Q: The target is an S23 ribosomal protein from Bacteroidota, or possibly one domain of it: MVEKTKFKFEKLRIWQDAMNLGEQINLIADDFPKKEAYNLSSQICRAADSVALNISEGSIVQSKPEFRKFLGYSVRSLAEVVTCLYKASNRAYISDKEFEKLYDCCFKLMNMIIAFRNKI
The starting binder is an antibody Fv: VH: QVQLVQSGAEVKKPGSSVKVSCKASGGNFIFAITHWVRQAPGQGLEWMGGIDPFLDTTDYNQRFKGRVTITADESTSTAYMELSSLRSEDTAVYYCARDSDDITAIGVFAYWGQGTLVTVSS VL: DIVMTQTPLSLSVTPGQPASISCRSSQSLLAEFGQNLLHWYLQKPGQSPQLLIYFASNRASGVPDRFSGSGSGTDFTLKISRVEAEDVGVYYCMQDLPDTATFGQGTKLEIK

Predicted complex (target, then binder):
């Protein structure tokens, strides 16, 4: 059996939740019209994946100021996700229910990342 | 739901040390900072310090610097606070508190132990 | 050293009436992304403190909506829209700027 949790960041709840957000966003973006493949679909997926990527990259650095900086990038990526969710909603690519669920998820995740960052 | 259970009450003589434990259950101890807060009889809350088990760093209230040592054992989900050179003024209830790492229950000092009374008398 | 000052230190309220508690910080608690690092706790008689409000205005899980927090920078307020018997205890504000935490002196709320 291969051990899966060798990196410290794998145990961070904020990283696990960011990974889950990325997967949820990927699923809804798959259903956007084909005209969005290299536009809104690409933009929202990249922004959503960047949340977890910045958490993990920052966590490896042995520097509190650098870790705080990368966590800041994750917060900024969440703002981009929220903006893309509004665009998807305005274009009727997602239901009001889907929008509200993902919007709430982004807001709560942002608060958790900020809370974690403030303690570093 | 996270629960914090502290070690029992202690009676100590001036000049000695005390070590209080705080065991977390029902959650993930690894991701949250554990804080120590004391309350002298009839007085308010006073933060003593905290430990971040992810970064292996500790912060102390400078008022207690040199007398307080905060440690954690991740294998047992237990944090410890040791206060040395005890004086009668250190008689207080000592609390541990923990931030939430759960997105559904966000909070700063969200969970508190039951408190440990430490009495310093000759 | 950050000083946290609460007013009033004691408050006696008729059930069903509102209550308001002020907390002032000696320096700004406003952080980079617009959150205020100010939190409110209630310690009921004989109990450990419990979190009411985090980041100045967000209710913790399970806290009734009659509790609200407001303010920014150095001046903050906790309001209880209708005080109930279960609200008795000592209310504390607390700041947690990086590497530090400081509680206010506490405000004792009693029912008259």
């Amino acid at each position: 059996m291969v051990e899966k949790t060798k990196f410290k960041f794998e145990k961070l709840r904020i990283w696990q939740d960011a990974m889950n957000l990325g997967e949820q966003i990927n699923l809804i973006a798959d259903d956007f019209p084909k005209k969005e493949a290299y536009n809104l679909s690409s933009q929202i997926c990249r922004a959503a994946d960047s949340v977890a990527l910045n958490i993990s990259e920052g966590s490896i650095v042995q520097s509190k100021p650098e870790f705080r900086k990368f966590l800041g990038y994750s917060v900024r990526s969440l703002a981009e996700v929220v903006t893309c969710l509004y665009k998807a909603s305005n274009r009727a690519y997602i239901s009001d229910k889907e929008f509200e669920k993902l919007y709430d998820c982004c807001f709560k995740l942002m608060n958790m990342i900020i809370a974690f960052r403030n303690k570093i | 739901q996270v629960q914090l259970v502290q070690s029992g009450a202690e009676v100590k003589k001036p000049g000695s040390s005390v070590k209080v434990s705080c065991k977390a259950s029902g959650g993930n101890f690894i991701f949250a900072i554990t804080h120590w807060v004391r309350q002298a009889p009839g007085q308010g809350l006073e933060w003593m310090g905290g430990i971040d088990p992810f970064l292996d760093t500790t912060d102390y209230n400078q008022r207690f610097k040199g007398r307080v040592t905060i440690t954690a054992d991740e294998s047992t989900s237990t944090a410890y606070m040791e206060l040395s050179s005890l004086r009668s003024e250190d008689t207080a209830v000592y609390y541990c508190a923990r931030d939430s790492d759960d997105i559904t229950a966000i909070g700063v000092f969200a969970y508190w132990g039951q408190g440990t009374l430490v009495t310093v008398s000759s | 050293d950050i000083v946290m000052t609460q007013t009033p230190l004691s408050l006696s309220v008729t059930p069903g009436q509102p209550a308001s508690i002020s907390c002032r910080s000696s320096q700004s608690l406003l952080a980079e992304f617009g959150q205020n690092l100010l939190h409110w706790y209630l310690q009921k008689p004989g109990q450990s403190p419990q979190l009411l409000i985090y980041f100045a205005s967000n209710r913790a899980s399970g806290v009734p909506d009659r509790f609200s927090g407001s303010g920014s920078g150095t001046d903050f307020t906790l309001k209880i829209s209708r005080v109930e018997a279960e609200d008795v205890g000592v209310y504390y504000c607390m700041q947690d700027l990086p590497d530090t935490a400081t509680f206010g002196q506490g405000t004792k709320l009693e029912i008259k």
Where does it sit?

A: On a mostly helical surface, where lysines and arginines lie among hydrophobic residues. Every structure and change in binding described here comes from prediction, not measurement. HC and LC mark the binder's heavy and light chains, numbered sequentially along each.

Q: What does HC S100P do in CDR-H3?

A: It is disfavored by the calculation. The serine only grazes target M112, and the proline design cannot be placed reliably. Proline may restrict the loop's backbone too much.

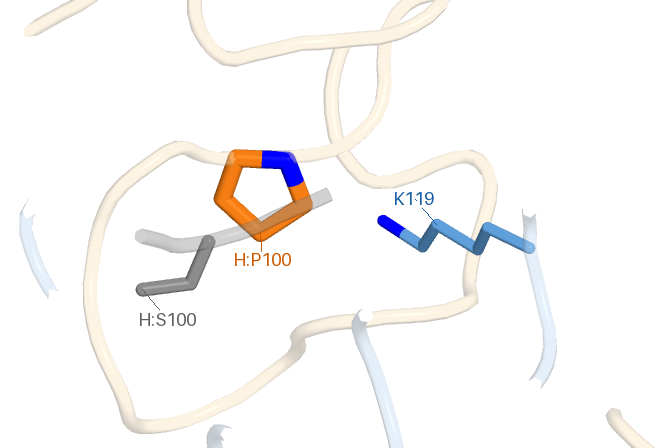
HC S100P near target K119, with the old side chain gray, the new one orange and the target blue. Dashes in these pictures mark polar contacts in a single prediction; the description keeps to bonds found in a majority of the models.

Q: And LC L37Y, in CDR-L1?

A: This design is predicted to bind more weakly than the start. The leucine rests against target N118, while tyrosine leaves the binding geometry uncertain. Its larger ring may not fit.

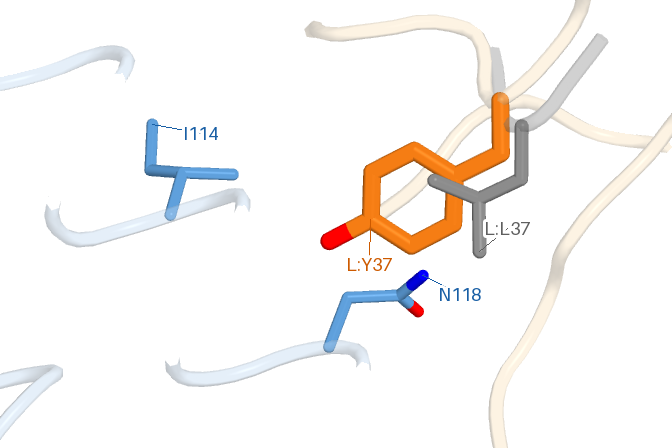
LC L37Y with target I114 and N118.

Q: What about LC Q35L in the same loop?

A: It is computed to be unfavorable. The glutamine lies against target I114, which might seem to suit leucine, but no dependable arrangement emerges. The polar amide may matter here.

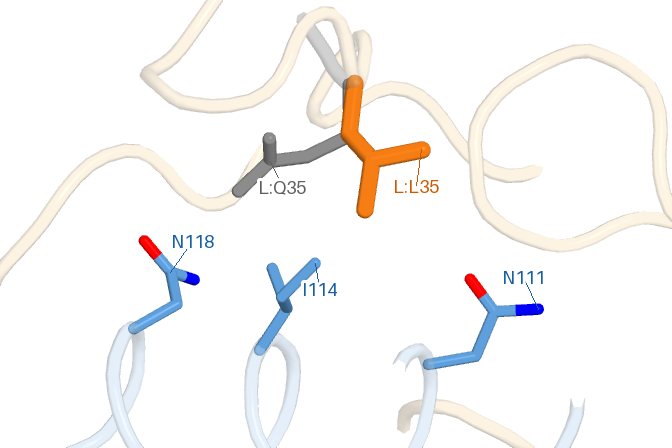
LC Q35L with target N111, I114 and N118.

Q: How does nearby LC F33D fare?

A: The calculation disfavors it, so the start remains the working design. The phenylalanine covers target G72, V75 and R117. Aspartate's placement is uncertain, but a small charged group probably cannot replace a ring lying across a helix.

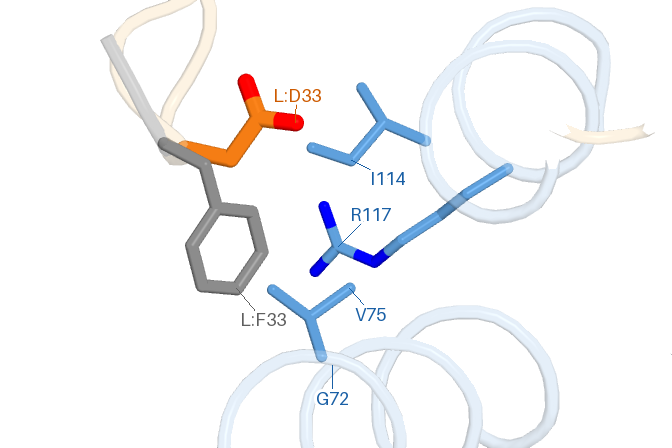
LC F33D, laid onto the earlier design's pose, with target G72, V75, I114 and R117.

Q: What happens with HC D52F in CDR-H2?

A: It is predicted to bind much more tightly and becomes the working design. The aspartate has no lasting target contact, whereas phenylalanine reaches target K64 and I120, plausibly burying nonpolar surface. The binder also shifts. HC I30 meets target K8, HC L55 trades target I120 for Q62, and HC S100 gains a backbone hydrogen bond to target K119. HC F54 loses its backbone hydrogen bond to target K8, and HC I106 leaves target M112.

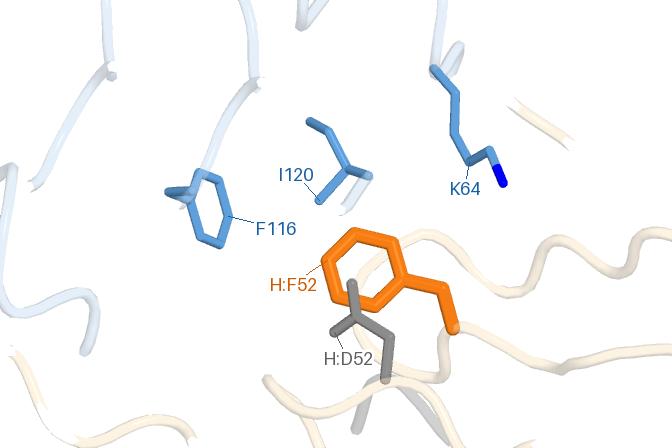
HC D52F with target K64, F116 and I120.

Q: From there, what does LC E32F do in CDR-L1?

A: Weaker binding is predicted. The glutamate forms salt bridges with target R76 and R117, while phenylalanine merely brushes R117. HC L55 also loses target Q62. Giving up the charge pairing is the likely cost.

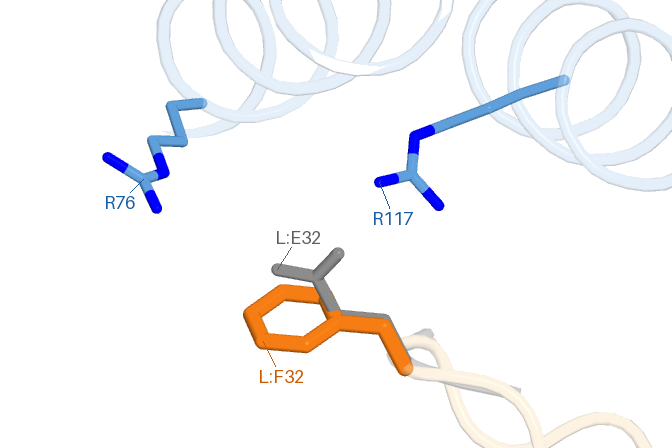
LC E32F with target R76 and R117.

Q: And HC I103S in CDR-H3?

A: This substitution is favored by the calculation and is carried forward. The isoleucine touches target M112, but serine sits against target R13. HC D101 gains a backbone hydrogen bond to target K119, and HC D102 now meets target L12 and hydrogen-bonds to the backbone of R13. The smaller residue seems to let its neighbors settle in.

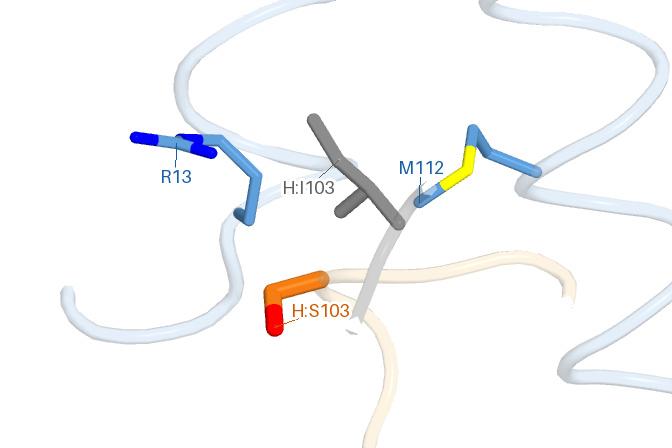
HC I103S with target R13 and M112.

Q: What about HC V108G, further along that loop?

A: It is computed to be favorable and joins the working design. Valine contacts target K119, and glycine makes no persistent contact, so the contacts do not explain the gain. Glycine may relieve crowding or free the backbone.

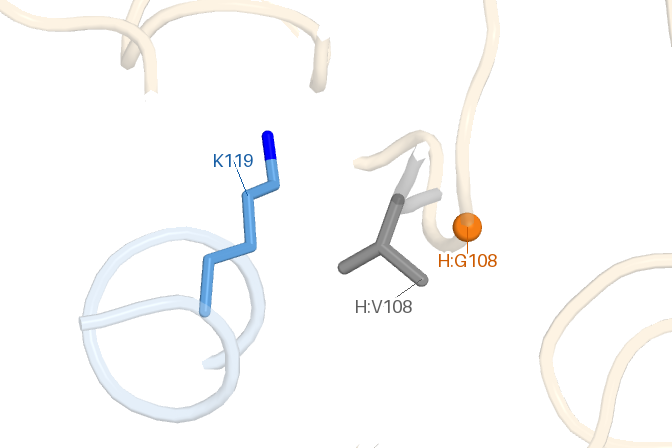
HC V108G with target K119.

Q: How does HC D102V in the same loop compare?

A: That design is predicted to bind more weakly. Valine still touches target L12, I14 and F116, but it leaves R13 and lacks aspartate's hydrogen bonds to the backbone of R13 and I14. Those bonds probably anchor the loop. Elsewhere, HC F54 gains target F9, and framework HC E74 loses its salt bridge to target K8.

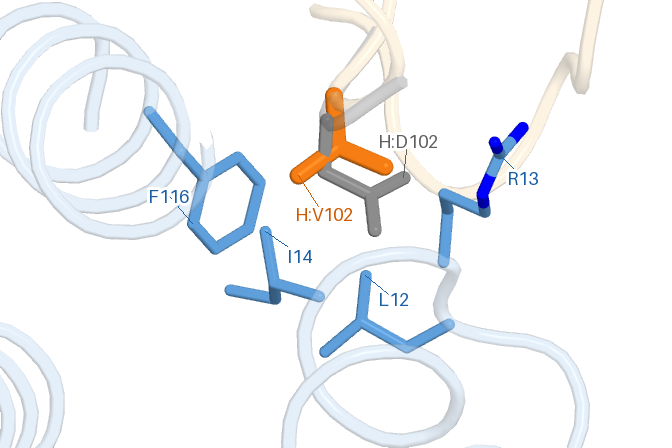
HC D102V with target L12, R13, I14 and F116.

Q: What does LC Q35N do?

A: Predicted binding is essentially unchanged, so glutamine stays. In the working design it touches target I114 and hydrogen-bonds to N118, and asparagine keeps only the bond. Together with the leucine result, this suggests the amide matters more than the nonpolar contact.

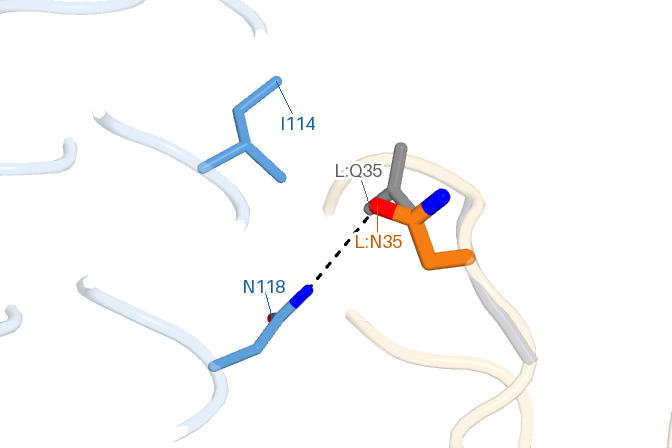
LC Q35N with target I114 and N118.

Q: And HC S100N?

A: The calculation is indifferent, and serine is retained. Asparagine keeps the backbone hydrogen bond to target K119 but drops serine's side-chain bond. HC D99 gains a salt bridge to that lysine, and HC N28 bonds to the backbone of target K11. Perhaps offsetting this, HC I33 leaves target I120, HC I106 loses its bond to target K119, and LC D99 loses its salt bridge to target R68.

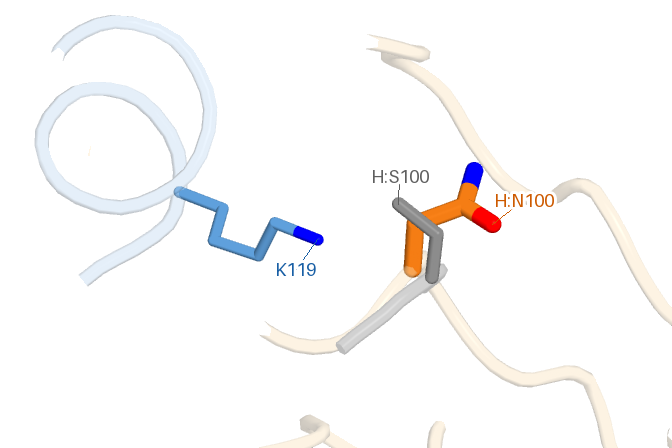
HC S100N with target K119.

Q: What about HC T104M in CDR-H3?

A: It is computed to be about neutral and is not kept. Both side chains only skim target M112 and A115. HC A105 gains contact with target M112, without evident benefit.

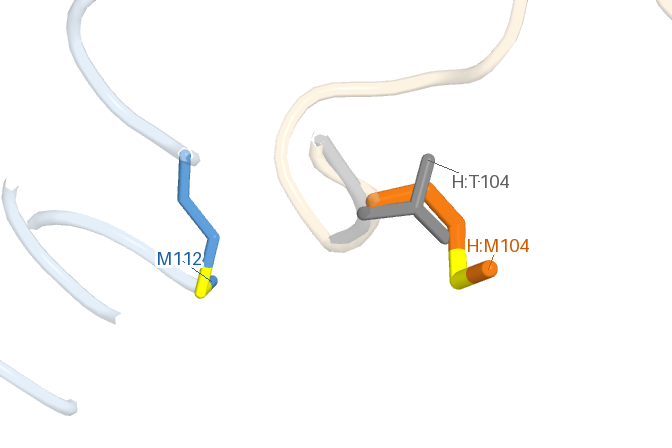
HC T104M with target M112.

Q: And HC T104V?

A: Predicted binding is about the same, so threonine remains. The similarly shaped valine is just as loosely associated with target M112 and A115, suggesting the hydroxyl contributes little.

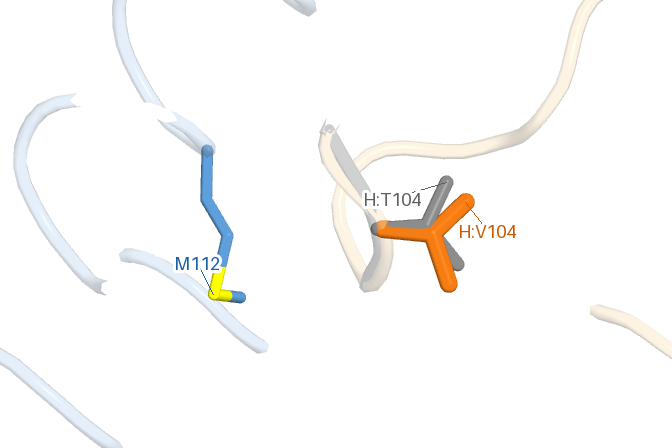
HC T104V with target M112.

Q: How does HC F54H fare in CDR-H2?

A: It is neither favored nor disfavored by the calculation, and phenylalanine stays. That ring lies against target K8, S59 and F67. Histidine keeps K8 and hydrogen-bonds to the backbone of S59, possibly making up for losing F67. Nearby, HC F31 trades target K11 for K8 and F116, HC F52 leaves target F116, and HC N28 bonds to the backbone of target K11.

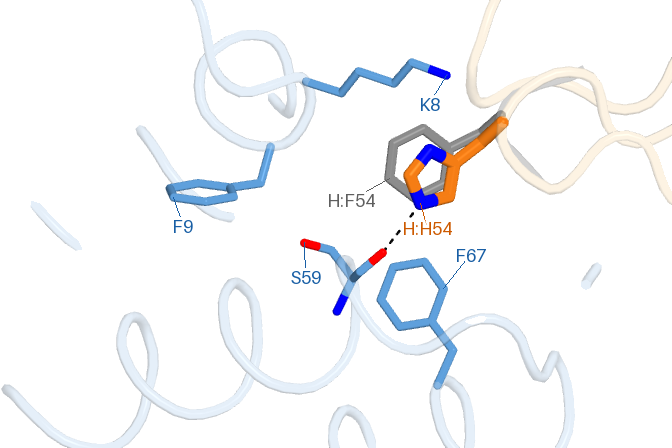
HC F54H with target K8, F9, S59 and F67.

Q: What does HC I106D do in CDR-H3?

A: Little change in binding is predicted, and the working design stands. Aspartate keeps isoleucine's backbone hydrogen bond to target K119 and adds a salt bridge, but HC S100 loses its side-chain bond to that lysine. One partner may simply replace another.

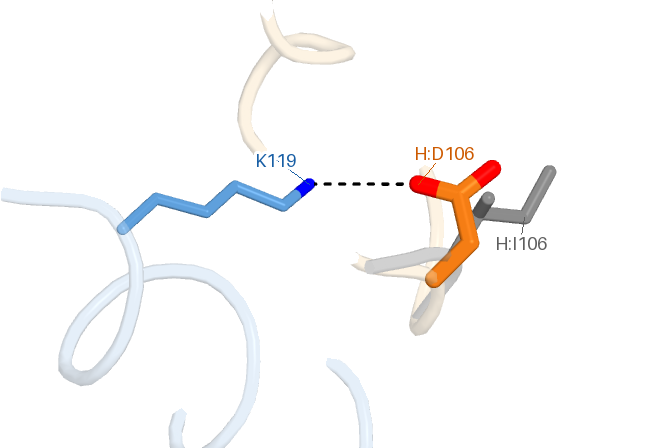
HC I106D with target K119.

Q: Which design is best overall?

A: The one carrying HC D52F, I103S and V108G, which has a confidently modelled interface and is predicted to bind much more tightly than the start: VH: QVQLVQSGAEVKKPGSSVKVSCKASGGNFIFAITHWVRQAPGQGLEWMGGIFPFLDTTDYNQRFKGRVTITADESTSTAYMELSSLRSEDTAVYYCARDSDDSTAIGGFAYWGQGTLVTVSS VL: DIVMTQTPLSLSVTPGQPASISCRSSQSLLAEFGQNLLHWYLQKPGQSPQLLIYFASNRASGVPDRFSGSGSGTDFTLKISRVEAEDVGVYYCMQDLPDTATFGQGTKLEIK

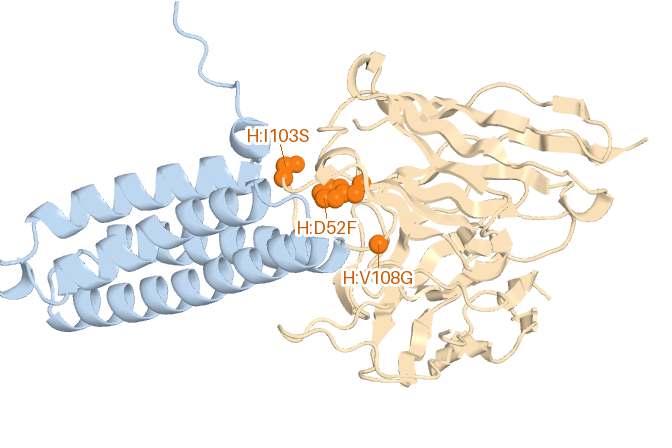
The final complex, with the target pale blue, the binder pale orange and side chains that differ from the start as orange spheres.

Q: So what does this target want from a binder?

A: Above all, the predictions favor phenylalanine over aspartate at HC 52, against target K64, F116 and I120. In CDR-H3 they favor aspartate at HC 102, bonded to the backbone of target R13 and I14, with small residues at HC 103 and HC 108. In CDR-L1 they favor an acid at LC 32 facing target R76 and R117, an aromatic ring at LC 33, and an amide at LC 35 and leucine at LC 37 beside target N118.

They tolerate histidine at HC 54, asparagine at HC 100, methionine or valine at HC 104 and aspartate at HC 106, without clear gain. They disfavor proline at HC 100, tyrosine at LC 37, aspartate at LC 33, and hydrophobic replacements for the polar side chains at HC 102, LC 32 and LC 35.